Biochemist: A phenylalanine juts from a strand at this site on the CRISPR-associated endoribonuclease Cas2 of Anaerococcus tetradius. How does our 64-residue minibinder meet it?

The target sequence is: MSYRFMRIIVFFDLPTTSAIDLKNYRNFRKFLIKEGFMMMQESVYTKITKNMAHSTAIAHQVKLNLPKKRTRSNVNSNRKTVF

The starting binder is: DVLVLIIILPDGGALMILYDENGNVLLVSEDPDEVAKYVSPRKREAFLRAVRKTIREMKEAASQ

Here is the predicted structure of the unmutated complex.
Amino acid sequence: MSYRFMRIIVFFDLPTTSAIDLKNYRNFRKFLIKEGFMMMQESVYTKITKNMAHSTAIAHQVKLNLPKKRTRSNVNSNRKTVF
Amino acid sequence: DVLVLIIILPDGGALMILYDENGNVLLVSEDPDEVAKYVSPRKREAFLRAVRKTIREMKEAASQ
């Protein structure tokens, strides 16, 4: 059972050229730590997960918390879907 | 600017999803060398070392 664990690694290669970028990066790191990731090295975080379902749930949470500049995509109105 | 999400399976298999700075998927791959081409030269070695070390550890555990 225990040797069937999986690993998730988050690696990011992001610029730190502005105060806003640094804040977004710091908030993302805080999120990773809160979710139980451990820093393997700078910009590389890892977590042990129990199975694929757990890995998928964590991966989804990471995707939702990606440090993105865009908060809405309605400025790109070639698709009139949900805002 | 990229972010890579890597899931490493108990047998050492890997699935990697490469995201751009807007959250769009640029690549889905099982090959770290393919993904590394999108990582800045400065961080490429560190990326490969982290992924390969973890894969090796998982494969060693699976051979128990």

Structural biologist: Every structure here is modelled, and every effect on binding is computed from those models rather than measured. That residue is target Phe11, and binder Val4, Val39, Lys43 and Phe47 gather around it. The binder's first strand pairs with the target backbone from Arg7 to Asp13, while its second helix lies across the neighbouring side chains.

Biochemist: The first trial is p.Leu5Ile, in the binder's first strand. What happens?

Structural biologist: It is predicted to improve binding, and becomes the current lead. Leucine rests against target Ala59, whereas isoleucine also reaches target Ile8 and Val62. Nearby, binder Ile7 picks up target Ile8 and Met52, and binder Leu3 trades target Phe12 for Val62. A beta-branched side chain favours strands and probably fits this hydrophobic groove more snugly.

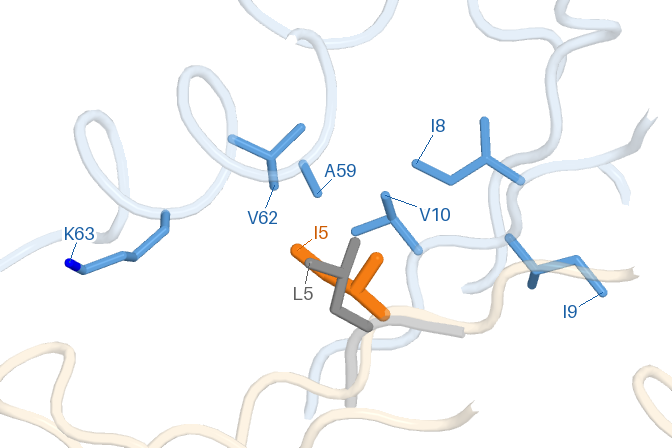
The p.Leu5Ile site, with the old side chain gray, the new one orange and target residues, including Ile8, Ala59 and Val62, blue. In every panel, a dashed line is a polar contact in that particular model; the discussion ignores those that don't recur across predictions.

Biochemist: What about p.Thr54Asp, in the second helix?

Structural biologist: Predicted affinity is lower, so threonine stays. Both residues touch target Arg7 and Ile9, and aspartate adds a salt bridge to the arginine, but binder Ala50 loses target Met40. Burying a charge beside isoleucine may cost more than the bridge repays.

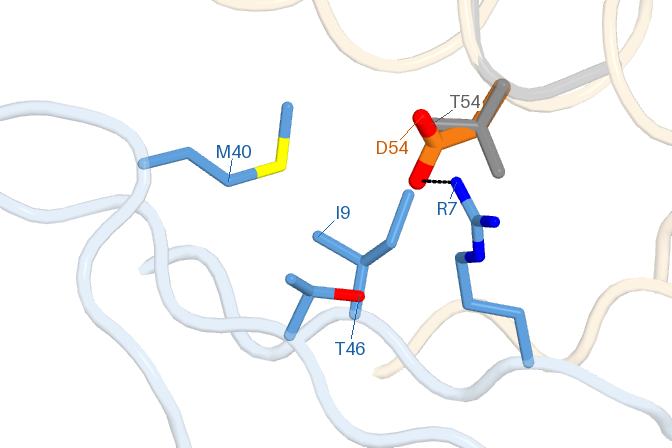
The p.Thr54Asp site with target Arg7, Ile9 and Met40.

Biochemist: How do p.Asp1Gly, p.Leu9Ile and p.Ala62Lys fare together?

Structural biologist: They are predicted to impair binding and are dropped. Glycine gives up the aspartate's contact with target Pro15 and its salt bridge to target Lys69. Binder Ile9 only grazes target Met6, where leucine sits firmly, and binder Lys62 brings positive charge near target Arg4. Any of these could contribute.

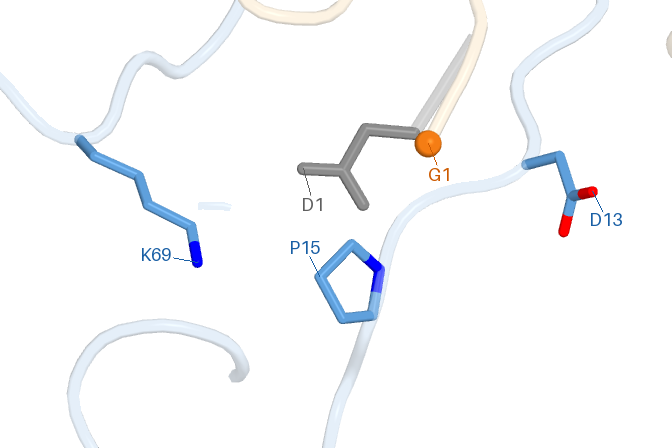
The p.Asp1Gly site with target Asp13, Pro15 and Lys69.

Biochemist: And p.Leu9Lys alone, at the end of the first strand?

Structural biologist: It is predicted to be neutral, and the current lead stands. Lysine lies against target Met6 as leucine does, presumably using the hydrocarbon part of its side chain.

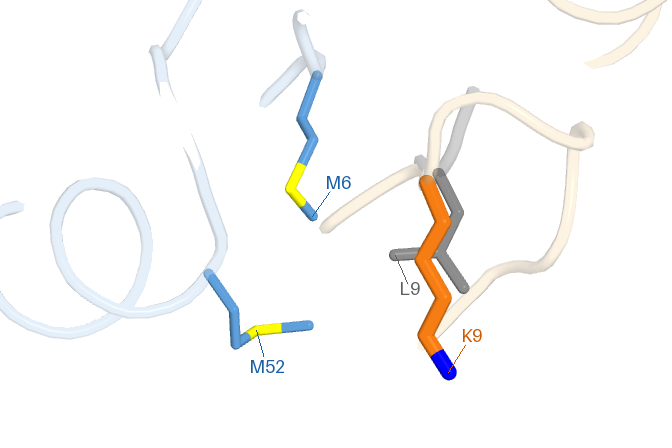
The p.Leu9Lys mutation beside target Met6 and Met52.

Biochemist: Back at binder position 5, what does p.Ile5Met do?

Structural biologist: It is expected to reduce affinity, so isoleucine remains. Methionine still touches target Ile8, Ala59 and Val62, but its neighbours rearrange: binder Leu3 moves from target Val62 to Val10 and Phe12, and binder Ile7 loses target Met52. With both leucine and methionine behind isoleucine, beta-branching seems to matter beyond simple hydrophobicity.

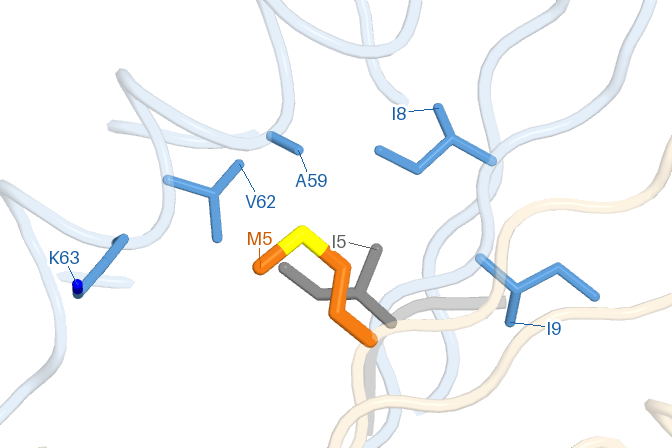
The p.Ile5Met mutation among target Ile8, Ala59 and Val62.

Biochemist: What comes of combining p.Ile8Val, p.Asn22Arg and p.Ala62Met?

Structural biologist: Predicted affinity is about the same, and none is kept. Binder Val8 preserves the backbone pairing with target Arg7, which needs no particular side chain. The loop arginine loses asparagine's hydrogen bond with target Lys68, and binder position 62 has no lasting contact either way.

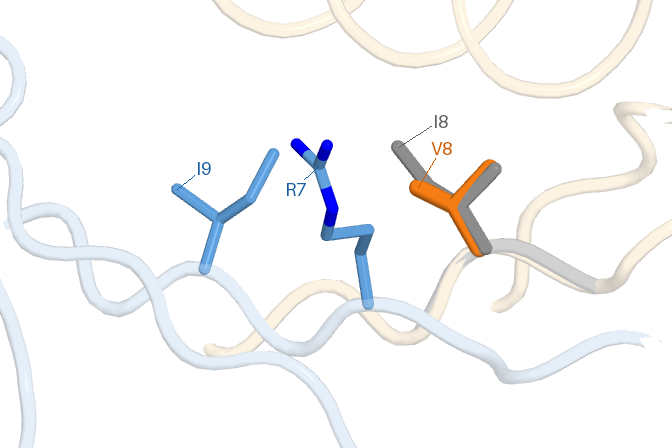
The p.Ile8Val site with target Arg7 and Ile9.

Biochemist: What about p.Ile6Tyr, midway along the first strand?

Structural biologist: That gives a large predicted loss and is discarded. Binder Ile6 pairs with the backbone of target Ile9 and leans on that residue. Tyrosine loses both interactions and instead meets target Ile8, Val10, Ala59 and Val62, on the sheet's other face. The ring probably cannot fit the original space, disrupting the strand pairing.

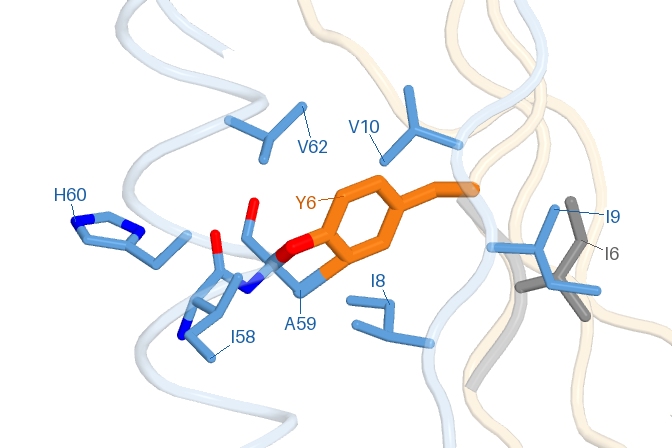
The p.Ile6Tyr mutation, with the old binder laid onto the new pose, near target Ile8, Ile9, Val10, Ala59 and Val62.

Biochemist: How does p.Ala50Gly fare in the second helix?

Structural biologist: Predicted binding is essentially unchanged, so the current lead stays. Alanine rests on target Met40, while glycine only brushes it, along with target Ile9 and Val44. The methyl group apparently contributes little.

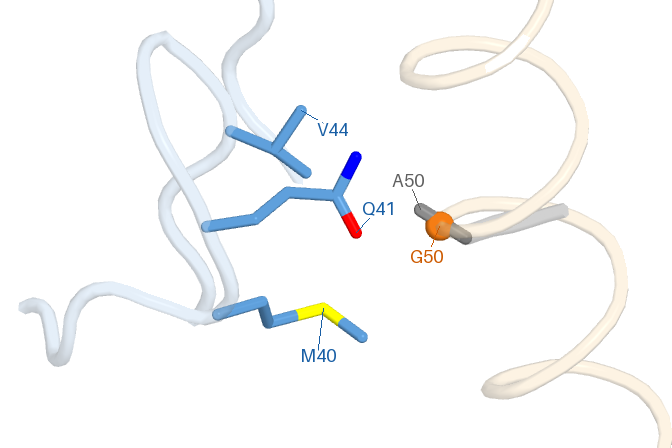
The p.Ala50Gly site with target Met40, Gln41 and Val44.

Biochemist: And p.Val39Ala, in the loop before that helix?

Structural biologist: It is predicted to be neutral and is not adopted. Alanine still reaches target Phe11, so valine's extra bulk seems dispensable.

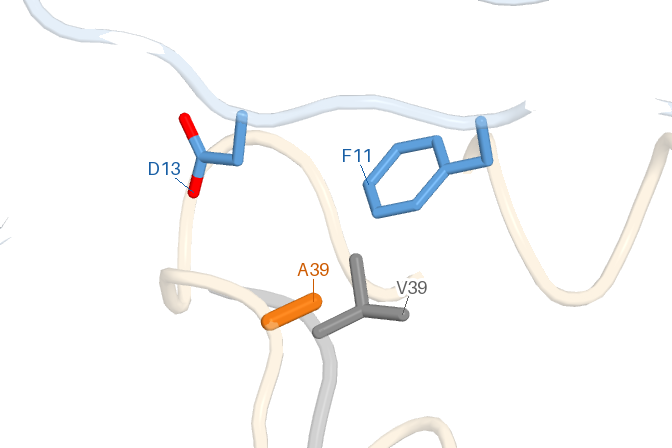
The p.Val39Ala mutation beside target Phe11 and Asp13.

Biochemist: What does p.Ala50Pro do?

Structural biologist: It is expected to enhance affinity, and joins the current lead. Proline keeps target Met40 and adds target Val44, although binder Ser40 loses its backbone hydrogen bond to target Asp13 and binder Lys43 slips off Phe11. Proline often strains a helix, but here its ring may fill a hydrophobic patch that neither alanine nor glycine covers.

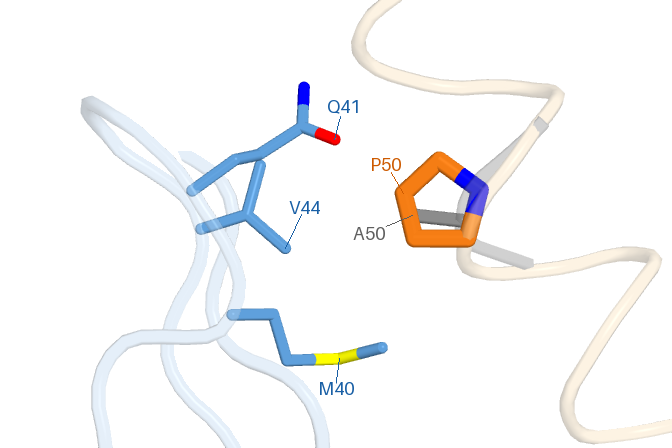
The p.Ala50Pro site with target Met40, Gln41 and Val44.

Biochemist: The next trial combines p.Pro10Met, p.Lys43Asn and p.Ala46Trp. What is the result?

Structural biologist: The set is predicted to be deleterious and is left behind. Methionine exchanges target Arg4 for Met52, asparagine replaces the salt bridge to target Asp13 with a hydrogen bond, and tryptophan spreads over target Gln41 and Glu42. The pose also shifts, with binder Leu3 replacing Val2 as the backbone partner of target Asp13. That slipped register may outweigh the added contacts, but I cannot assign it to one mutation.

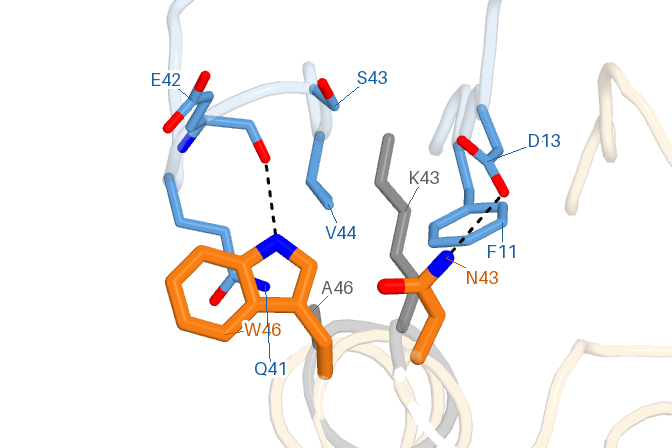
The p.Ala46Trp and p.Lys43Asn mutations with target Phe11, Asp13, Gln41 and Glu42.

Biochemist: What about p.Ala46Thr by itself?

Structural biologist: No real change in affinity is predicted, so it is not kept. This helix position swaps a backbone hydrogen bond to target Gln41 for contact with target Phe11, plausibly an even trade.

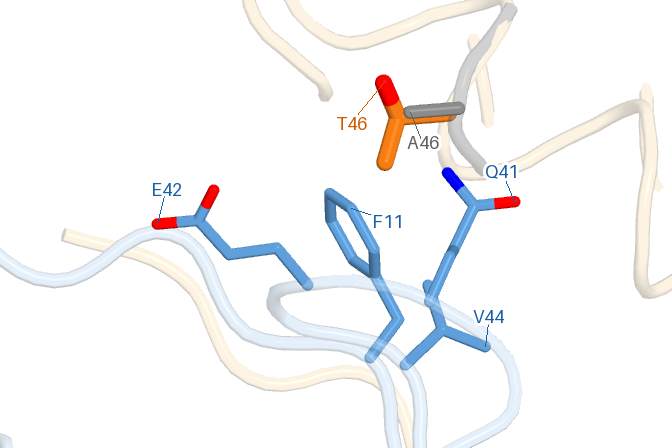
The p.Ala46Thr site with target Phe11 and Gln41.

Biochemist: And p.Ala46Thr together with p.Ser40Pro and p.Lys53Arg?

Structural biologist: That is a predicted gain, and all three enter the current lead. Threonine again meets target Phe11, while proline, like serine, only skims target Asp13, and arginine just reaches target Met40. Elsewhere, binder Val2 and Lys43 close onto Phe11, and binder Arg42 forms a salt bridge with Asp13. Proline might stiffen the loop and position the helix, but the predicted benefit belongs to the combination.

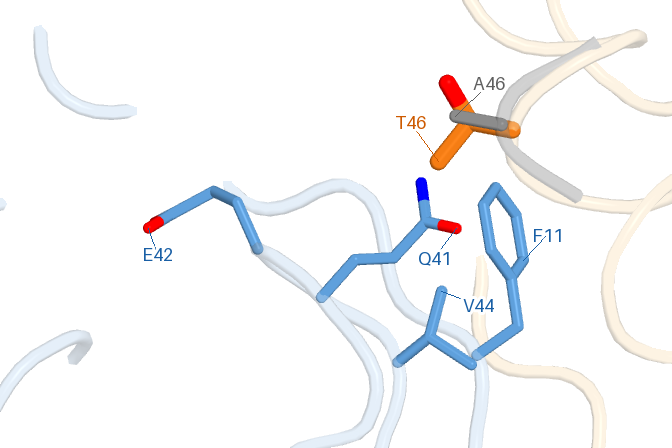
The p.Ala46Thr mutation near target Phe11, Gln41, Glu42 and Val44.

Biochemist: How do p.Leu3Trp, p.Arg42Lys and p.Thr46Arg fare?

Structural biologist: Predicted affinity is lower, and the current lead holds. On the first strand, tryptophan keeps target Leu66 but trades Val62 for Phe12 and Pro67. Binder Lys42 lacks arginine's bridge to target Asp13. Binder Arg46 still touches target Phe11, but binder Val2 and Lys43 let go of it. Loosening this cluster may explain the result, though no mutation is isolated.

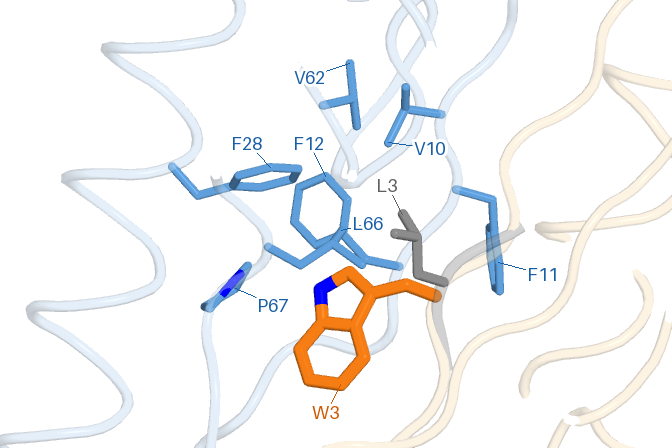
The p.Leu3Trp site with target Phe12, Val62, Leu66 and Pro67.

Biochemist: What does p.Asp1Gly do on its own?

Structural biologist: It is predicted to be neutral, so aspartate stays. The binder's tip loses target Pro15 and Val2 loses target Phe11, while binder Ala61 gains a backbone hydrogen bond to target Arg4. This hints that the earlier predicted loss involves p.Leu9Ile or p.Ala62Lys, although Asp1 in that earlier lead also has a salt bridge to lose.

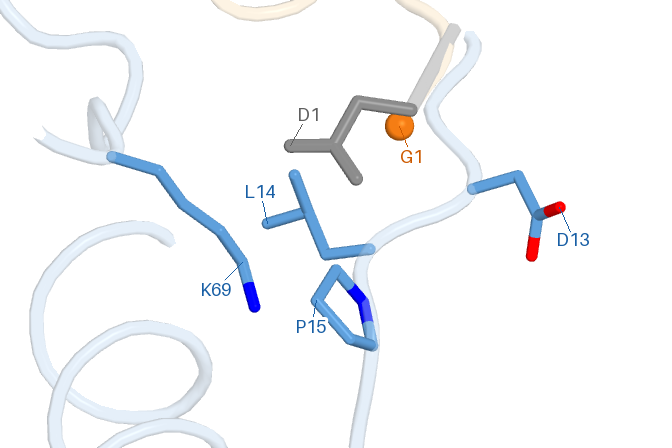
The p.Asp1Gly mutation near target Asp13, Leu14, Pro15 and Lys69.

Biochemist: What about p.Val4Ile, p.Leu9Ser and p.Lys43Met?

Structural biologist: Predicted binding holds about level, and none is carried forward. Binder Ile4 retains backbone pairing and side-chain contact with target Phe11, while serine largely withdraws from target Met6. Methionine lies against target Phe11 and Asp13 without lysine's salt bridge or its hydrogen bond to target Ser43. Those polar bonds may be dispensable, unless another change compensates.

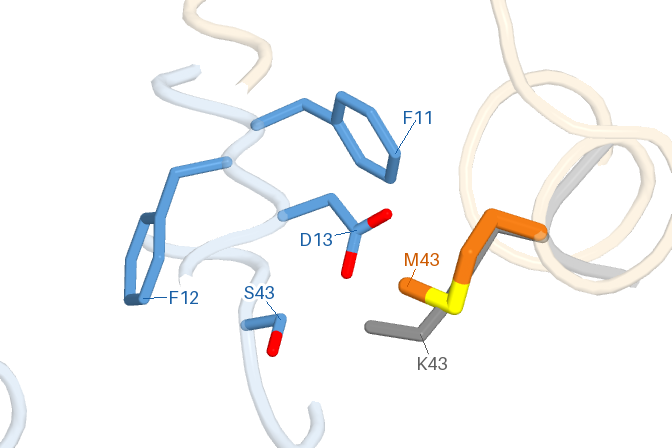
The p.Lys43Met site with target Phe11, Asp13 and Ser43.

Biochemist: And p.Val51Leu, in the second helix?

Structural biologist: Expected affinity hardly moves, so valine remains. Either side chain only grazes target Ile9, suggesting that this position is peripheral to the interface.

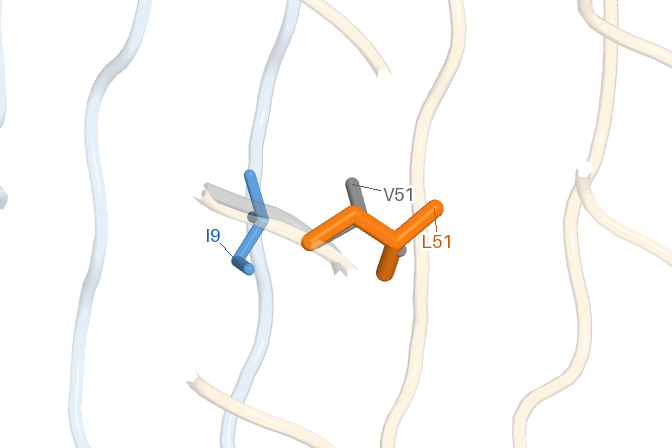
The p.Val51Leu mutation beside target Ile9.

Biochemist: What happens with p.Glu21Tyr, p.Lys43Tyr and p.Ala62Gln?

Structural biologist: They are predicted to impair binding and are set aside. In its loop, binder Tyr21 keeps target Lys69 and adds Leu14, while binder position 62 stays marginal. Binder Tyr43 still touches target Asp13 but loses the salt bridge, along with target Phe11 and Ser43. Binder Arg42 loses its bridge too, and binder Asp1 approaches Asp13. Leaving that acid without positive partners, beside a like charge, is a plausible cause.

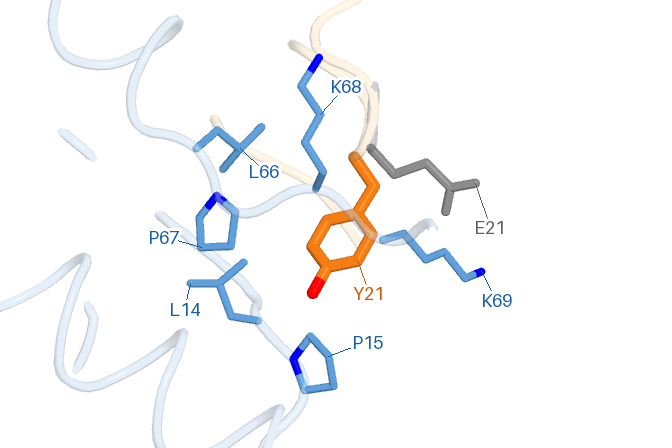
The p.Glu21Tyr site with target Leu14, Pro15 and Lys69.

Biochemist: How about p.Pro10Ala, in the loop after the first strand?

Structural biologist: It is predicted to be neutral, leaving the current lead in place. Alanine loses target Met6 but stays against target Arg4 and gains a backbone hydrogen bond to it, so the changes may cancel.

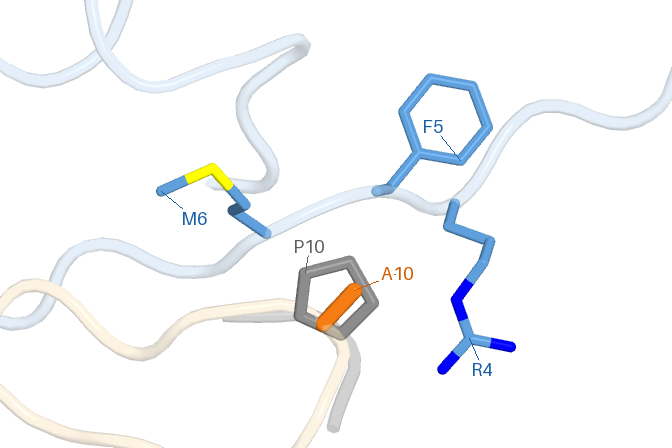
The p.Pro10Ala site with target Arg4, Phe5 and Met6.

Biochemist: Which design comes out best overall?

Structural biologist: The one carrying p.Leu5Ile, p.Ser40Pro, p.Ala46Thr, p.Ala50Pro and p.Lys53Arg. Its predicted binding is far better than the starting binder's, and its interface is modelled with confidence.

Its sequence is: DVLVIIIILPDGGALMILYDENGNVLLVSEDPDEVAKYVPPRKRETFLRPVRRTIREMKEAASQ

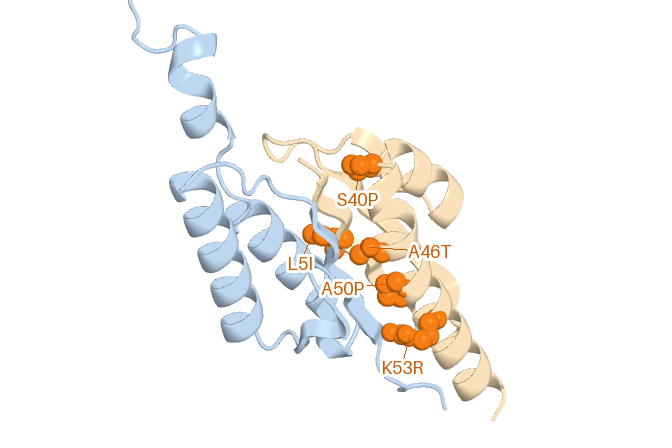
The whole final complex, with the target pale blue, the binder pale orange and side chains that differ from the start as orange spheres.

Biochemist: So what does this target want from a binder?

Structural biologist: The predictions favour a hydrophobic strand held in register, with binder positions 2, 4, 6 and 8 pairing with the backbone of target Asp13, Phe11, Ile9 and Arg7. Valine and isoleucine suit those positions. On the opposite face, isoleucine at binder position 5 is preferred over leucine or methionine against target Ile8, Ala59 and Val62.

Along the helix, they favour proline at binder position 50 against target Met40 and Val44. The best design also encloses target Phe11 with binder Val2, Val4, Val39, Lys43, Thr46 and Phe47, and offers target Asp13 positive partners in Arg42 and Lys43, although methionine at 43 is tolerated in one combination.

They argue against tyrosine at binder position 6 and aspartate at 54. Large aromatics at 3, 43 and 46 are also suspect, though they appear only alongside other mutations. An added salt bridge or a bigger side chain does not ensure a predicted gain, particularly when the strand pairing or the packing around target Phe11 gives way.